The target was the putative pre-16S rRNA nuclease from Alphaproteobacteria.

Target sequence: MIYKEINQALNNETFTNRLIGLDLGTKTIGVSMSDSSRIIASTFETIKRKKTKLDIERILEICHEFKISGIVLGYPINMNFTEGPRSQSTMSFAKLLELRTCIPIILWDERLSTSAAEKVLISADLSRKKRKDVIDKLAATYILQGILDRISNIKK

Starting minibinder sequence: GALAVKRGLFRALRYASPAERRLFSNLVNNMYRVGLAIIAESDDPDETEEEKDKTARAFLLLALRYIRRYFRRSNPRVVRELDRLARQ

The predicted pose of the binder on its target:
Amino acid sequence: MIYKEINQALNNETFTNRLIGLDLGTKTIGVSMSDSSRIIASTFETIKRKKTKLDIERILEICHEFKISGIVLGYPINMNFTEGPRSQSTMSFAKLLELRTCIPIILWDERLSTSAAEKVLISADLSRKKRKDVIDKLAATYILQGILDRISNIKK
Amino acid sequence: GALAVKRGLFRALRYASPAERRLFSNLVNNMYRVGLAIIAESDDPDETEEEKDKTARAFLLLALRYIRRYFRRSNPRVVRELDRLARQ
């Protein structure tokens, strides 16, 4: 099941425990993982992409090992709220993943996830190149943290 | 430096519950580890130890920001300690 809205995913009774977050790149897939109470996201792994089938197999290995109850995919929306080629590519990946697992898949808007981090990195006096390296390394973590924060706010 | 920020974060977390302390200690350690990985993967032969320390420190400041936001309404003591740390 692929969800575009977190409220619908929260009604799924299997959506109860640890989540992973995925940042789909052309050369890599960033993987983040939550704690079992779904409060904090942490960087877990960077998968070097090969073929989509093999990439999915690695994701599902992680899901089985850590008993993952939800897969969060970063879903890029253009700043003018239209879907572009990356959104279509993400949806295609999500559909292939759905064929291979019953784990809920949640699409999550990633547009605003890094702006606050950029301010911190500027204040830390990092060069533009270094700031990009940091942001790229943490992209999956910020995607997952965004939805974890949303879940926390819905509950109270 | 980075290690001073890391130690300061652990000091501030002493005022959190045991469960929160474990959770956020893991965040701090993970962010530090990622920072060290970026430093180790750098191919800039002219990067100074000061520049490396800034990179590691930046990850810990990202953790500080998140921890401060988490406790903003629930634990003013942790927030005060984090604000004191940030001024250093």

All structures and binding effects here were computed rather than measured, so they may be mistaken.

The first candidate changed binder Asn30 to Gln, in helix 2, where the asparagine lay against target Ser42 and hydrogen-bonded to the backbone of target Thr43. The substitution was predicted to weaken binding. The variant could not be placed reliably, but an extra methylene may have made the amide harder to fit against that strand.

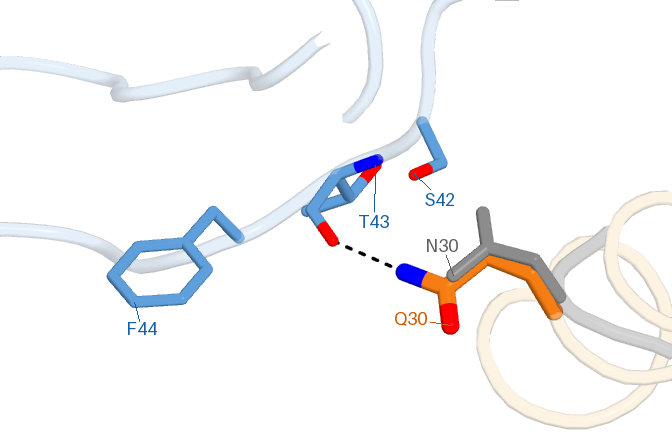
Asn30 to Gln, with the old side chain gray, the new one orange, and target Ser42, Thr43 and Phe44 blue. These views use one predicted model apiece and draw its polar contacts as dashes; the discussion ignores those that don't recur across predictions.

In binder helix 3, Tyr66 to Glu replaced a ring that rested on target Ile40 and Gln145 and hydrogen-bonded to Gln145 and Asp149. This was predicted to be strongly beneficial, and the candidate became the running best. Glu66 only grazed target Gln145, while binder Arg65 gained contact with target Ala116. Those contacts hardly explained so large a gain; perhaps shedding the ring or adding negative charge helped.

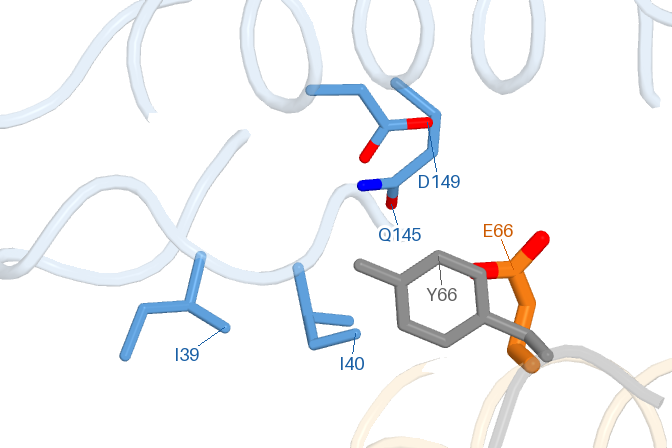
Tyr66 to Glu, with target Ile39, Ile40, Gln145 and Asp149.

With Glu66 carried forward, the next candidate changed Lys54 to Asn in binder helix 3, where the lysine formed a salt bridge with target Asp125. Predicted binding weakened. Asn54 merely brushed target Ala124, Asp125 and Leu126, probably lacking both the reach and the charge to hold the aspartate.

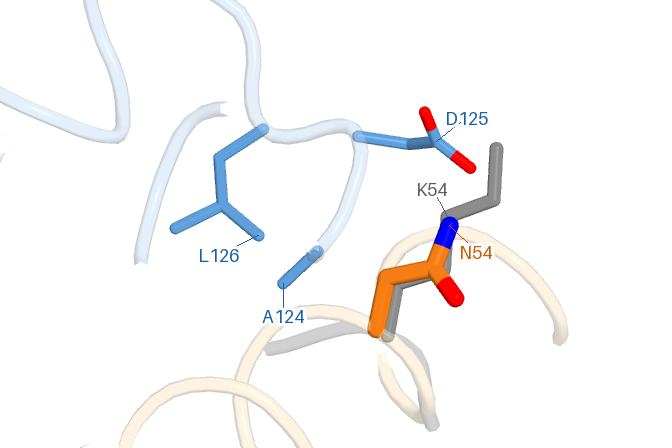
Lys54 to Asn, beside target Ala124, Asp125 and Leu126.

Phe24 to Asp altered a binder helix 2 residue that leaned on target Ile40. It was predicted to be highly deleterious. No dependable binding arrangement emerged, though a carboxylate would presumably be a poor cover for a hydrophobic side chain.

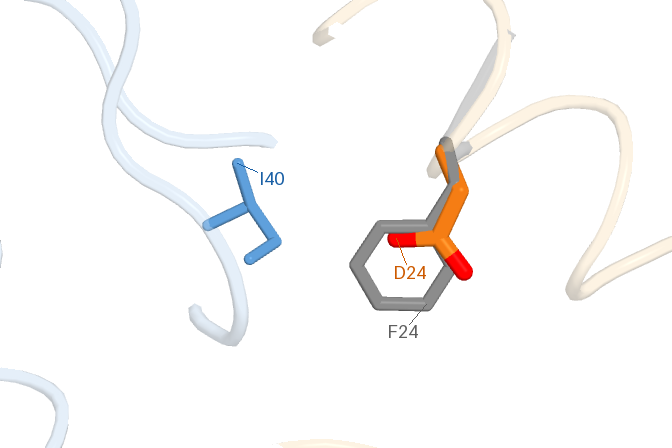
Phe24 to Asp, laid onto the earlier design's pose, with target Ile40.

Glu66 to Asp shortened the binder side chain that just reached target Gln145. The substitution was predicted to be neutral, and the running best kept Glu66. Asp66 had no persistent target contact, and binder Arg65 lost target Ala116. Neither contact therefore seemed essential to the earlier benefit of replacing the tyrosine.

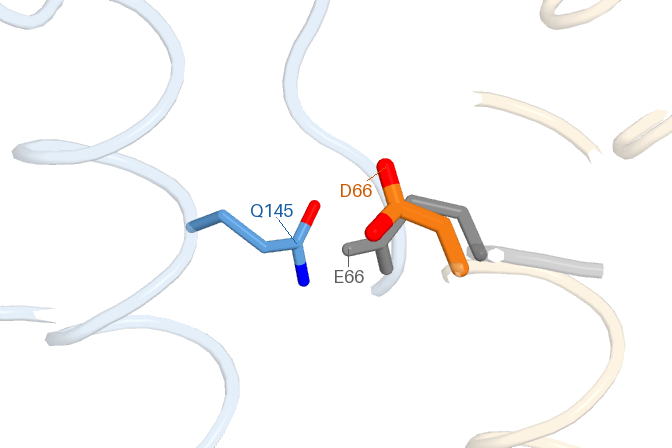
Glu66 to Asp, with target Gln145.

In a binder loop, Ser42 to Gln lengthened a residue that lightly touched target Lys130. Binding was predicted to weaken sharply. Gln42 nevertheless hydrogen-bonded to target Lys130 and Asp133, so the contacts did not explain the result. Exposed hydrogen bonds often gain little, because water competes for the same groups.

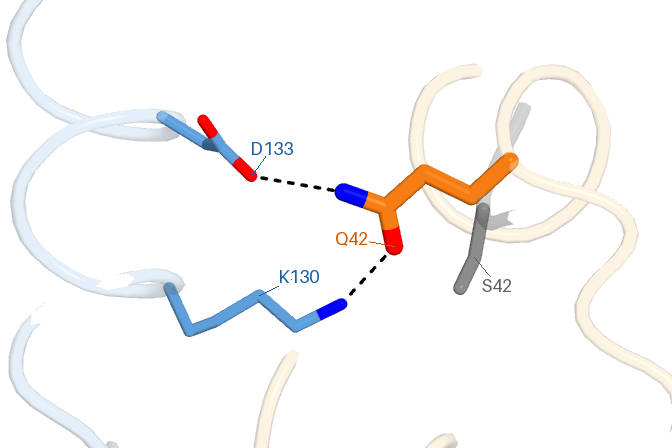
Binder Ser42 to Gln, near target Lys130 and Asp133.

Asn30 to Ala removed the binder amide that sat against target Ser42 and bonded to the Thr43 backbone. The predicted effect was strongly deleterious, and the binder's placement became uncertain. Unlike glutamine, alanine has no side-chain hydrogen bond to offer, which may account for the larger penalty.

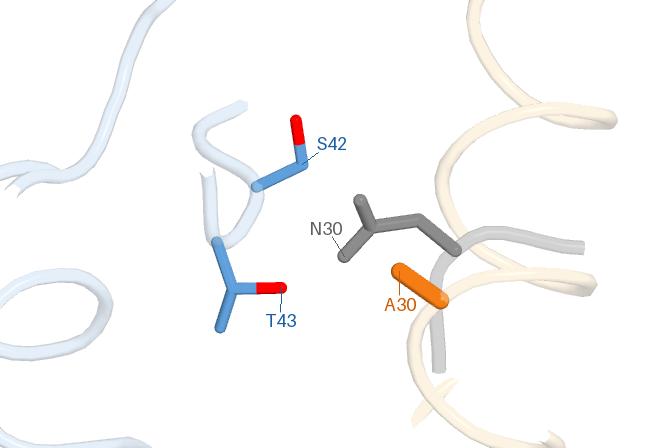
Asn30 to Ala, with target Ser42 and Thr43.

The next candidate changed Leu62 to Val in binder helix 3, where the leucine nestled against Ala117, Val120 and Leu121 of a target helix. This was predicted to weaken binding greatly. Val62 met target Leu138 instead, while target Ser42 gained contact with binder Leu27 and exchanged its packing against binder Asn30 for a hydrogen bond. Valine was probably too short to cover the original hydrophobic patch.

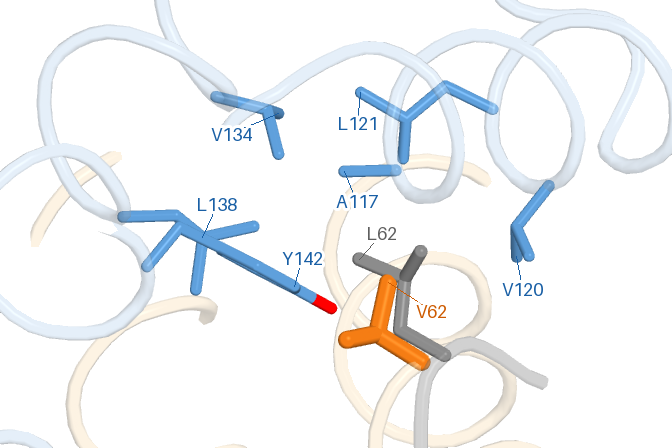
Leu62 to Val, with target Ala117, Val120, Leu121, Val134, Leu138 and Tyr142.

Ile38 to Phe enlarged a binder helix 2 residue that rested against target Lys137. The substitution was predicted to strengthen binding substantially, and Phe38 joined Glu66 in the running best. The ring kept target Lys137 and also lay against Lys130, Asp133 and Val134. Its broad face likely covered the valine and the aliphatic stems of the charged residues, which offer useful nonpolar surface even when their tips stay in water.

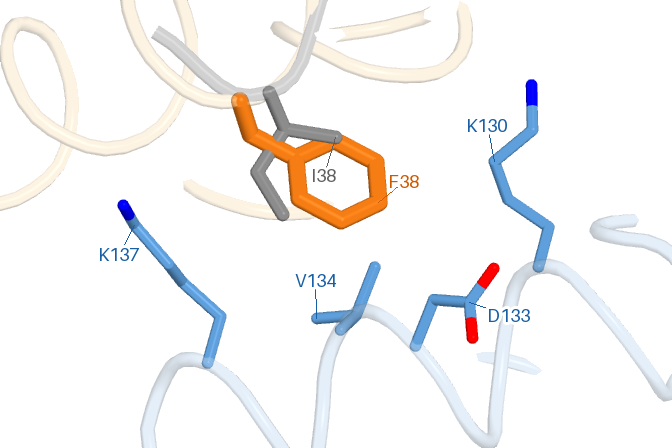
Ile38 to Phe, with target Lys130, Asp133, Val134 and Lys137.

On that background, Ala58 to Trp replaced a methyl group in binder helix 3 that touched target Leu126. A strongly deleterious effect was predicted. The complex could not be modelled with confidence; plausibly the helix approached the target loop too closely to admit an indole.

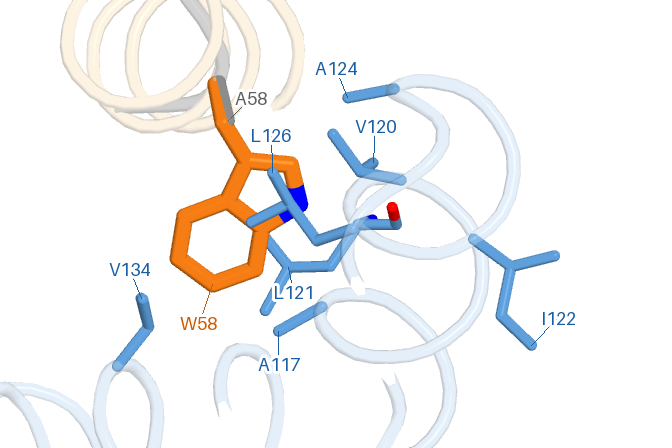
Ala58 to Trp, laid onto the earlier design's pose, with target Ala117, Val120, Leu121, Ile122, Ala124, Leu126 and Val134.

Glu47 to His changed a binder loop residue that formed a salt bridge with target Lys130. Predicted binding was much weaker, and the new contacts could not be assigned reliably. Histidine, mostly uncharged at neutral pH, probably could not stand in for the carboxylate.

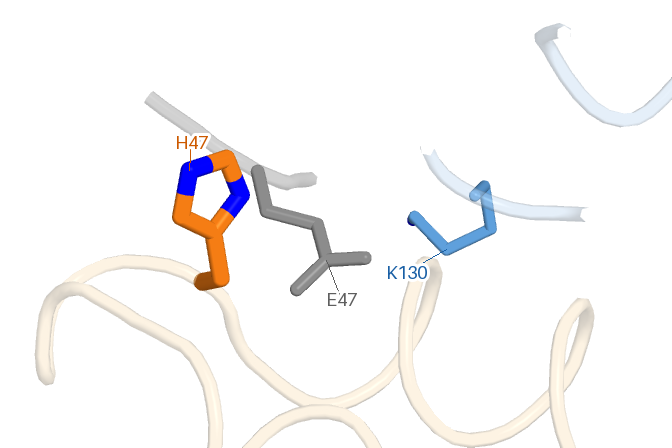
Glu47 to His, laid onto the earlier design's pose, with target Lys130.

Back in binder helix 2, Met31 to Gly removed a side chain that lay on target Leu138. This was predicted to be very deleterious. Gly31 made no lasting contact with the target, and the penalty likely reflected lost hydrophobic packing, perhaps compounded by glycine's tendency to loosen a helix.

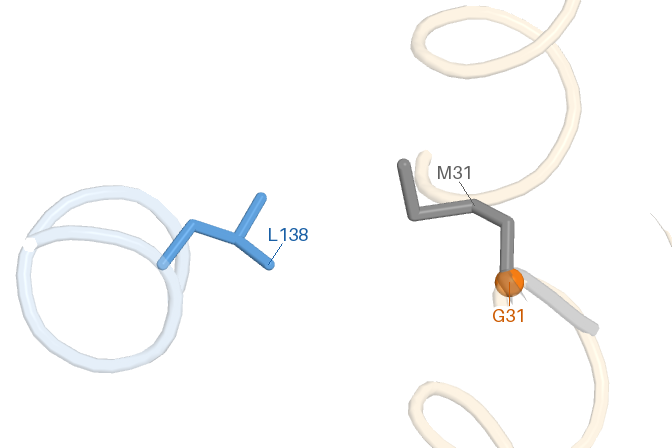
Met31 to Gly, with target Leu138.

Leu62 to Ile moved the branch point of the binder side chain touching target Ala117, Val120 and Leu121. It was predicted to weaken binding. Ile62 kept target Val120 and Leu121 and added Leu138, but lost Ala117. Retaining more of the original patch may be why the penalty was milder than with valine.

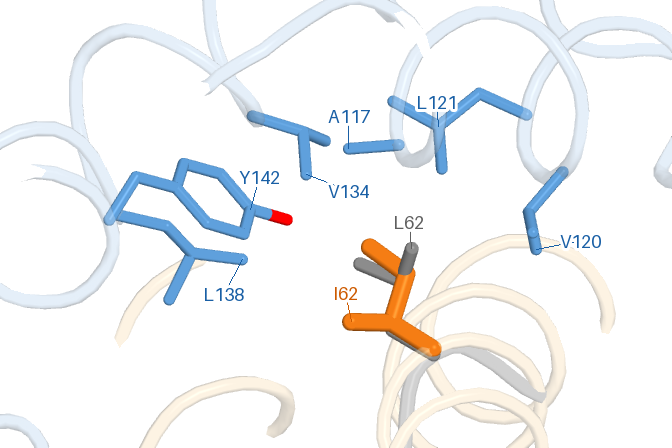
Leu62 to Ile, with target Ala117, Val120, Leu121, Val134, Leu138 and Tyr142.

Asn30 to Gln came up again, now in the binder carrying Glu66 and Phe38, where the asparagine still engaged target Ser42 and the Thr43 backbone. Here too it was predicted to be deleterious. Gln30 preserved the backbone hydrogen bond but no longer rested on target Ser42, and binder Lys54 lost its packing against target Asp125 and Leu126. Accommodating the longer side chain may have shifted the binder.

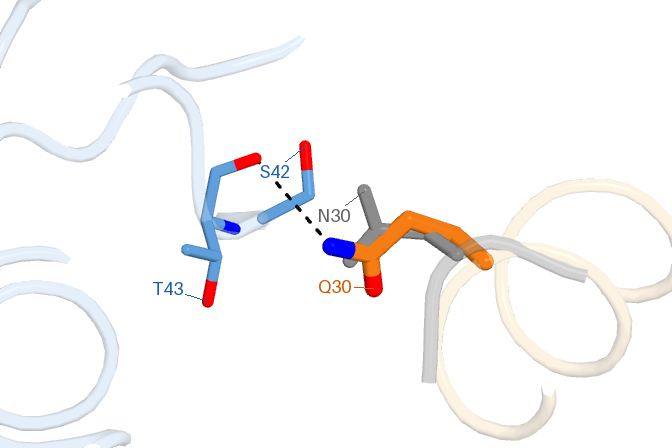
Asn30 to Gln in the Glu66 and Phe38 background, with target Ser42 and Thr43.

Leu62 to Tyr put an aromatic ring where the binder's leucine met target Ala117, Val120 and Leu121. The candidate was predicted to bind far more weakly, and its position on the target was unresolved. Tyrosine was probably too bulky for a site that also seemed sensitive to length and branching.

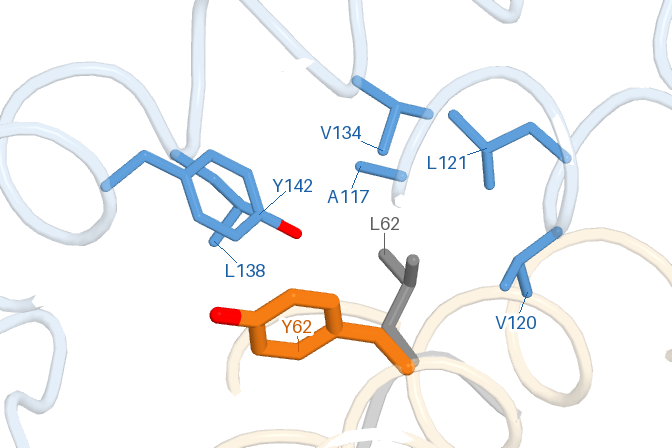
Leu62 to Tyr, laid onto the earlier design's pose, with target Ala117, Val120, Leu121, Val134, Leu138 and Tyr142.

Leu23 to Phe changed a binder helix 2 residue tucked against Asp35, Ile39 and Ile40 of a target loop. The substitution was predicted to be strongly deleterious. Phe23 retained target Asp35 and Ile40 but lost Ile39, suggesting that a flat ring followed this loop less well than leucine did.

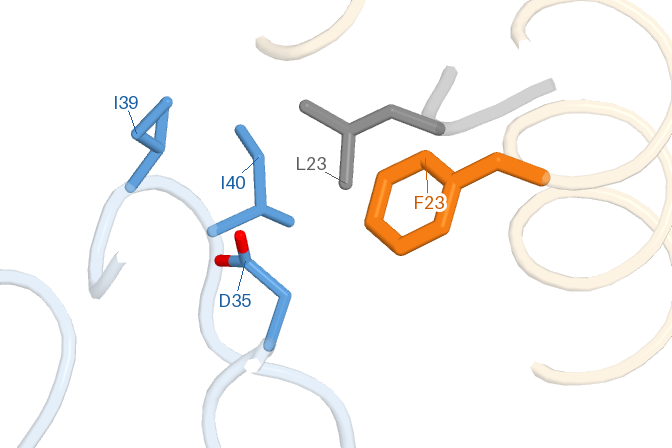
Leu23 to Phe, with target Asp35, Ile39 and Ile40.

The best candidate overall combined Ile38 to Phe with Tyr66 to Glu. Its interface was modelled with confidence, and it was predicted to bind much more strongly than the starting design.

Final sequence: GALAVKRGLFRALRYASPAERRLFSNLVNNMYRVGLAFIAESDDPDETEEEKDKTARAFLLLALREIRRYFRRSNPRVVRELDRLARQ

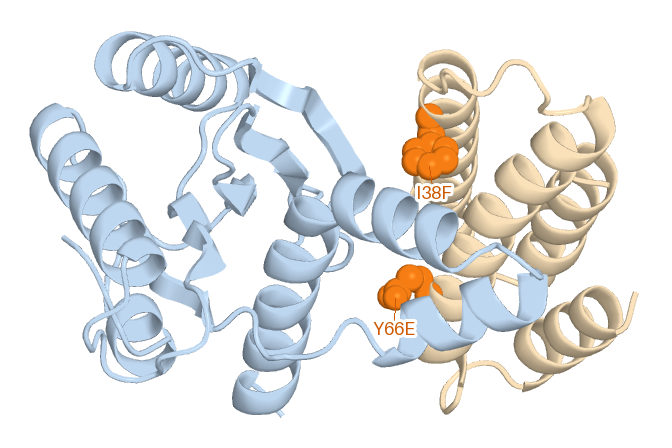
The final complex, with the target pale blue, the binder pale orange, and binder Phe38 and Glu66 as orange spheres.

For this target, the predictions favored closely fitted hydrophobic side chains on two binder helices. Helix 2 did best with Leu23 and Phe24 against the target loop around Ile40, Met31 on target Leu138, and an aromatic ring at position 38 spanning target Lys130 to Lys137. Helix 3 did best with a small Ala58 against target Leu126, and with Leu62 on target Ala117, Val120 and Leu121.

Among polar residues, the predictions favored the binder's short Asn30 amide at the target strand, acidic Glu47 opposite target Lys130, and basic Lys54 opposite target Asp125. At binder position 66, either acidic residue was preferable to tyrosine, despite making little or no contact. The predictions argued against stripping away hydrophobic contacts, breaking those salt bridges, reshaping binder Leu62, or adding bulk at binder positions 23, 42 and 58, even where it brought new hydrogen bonds.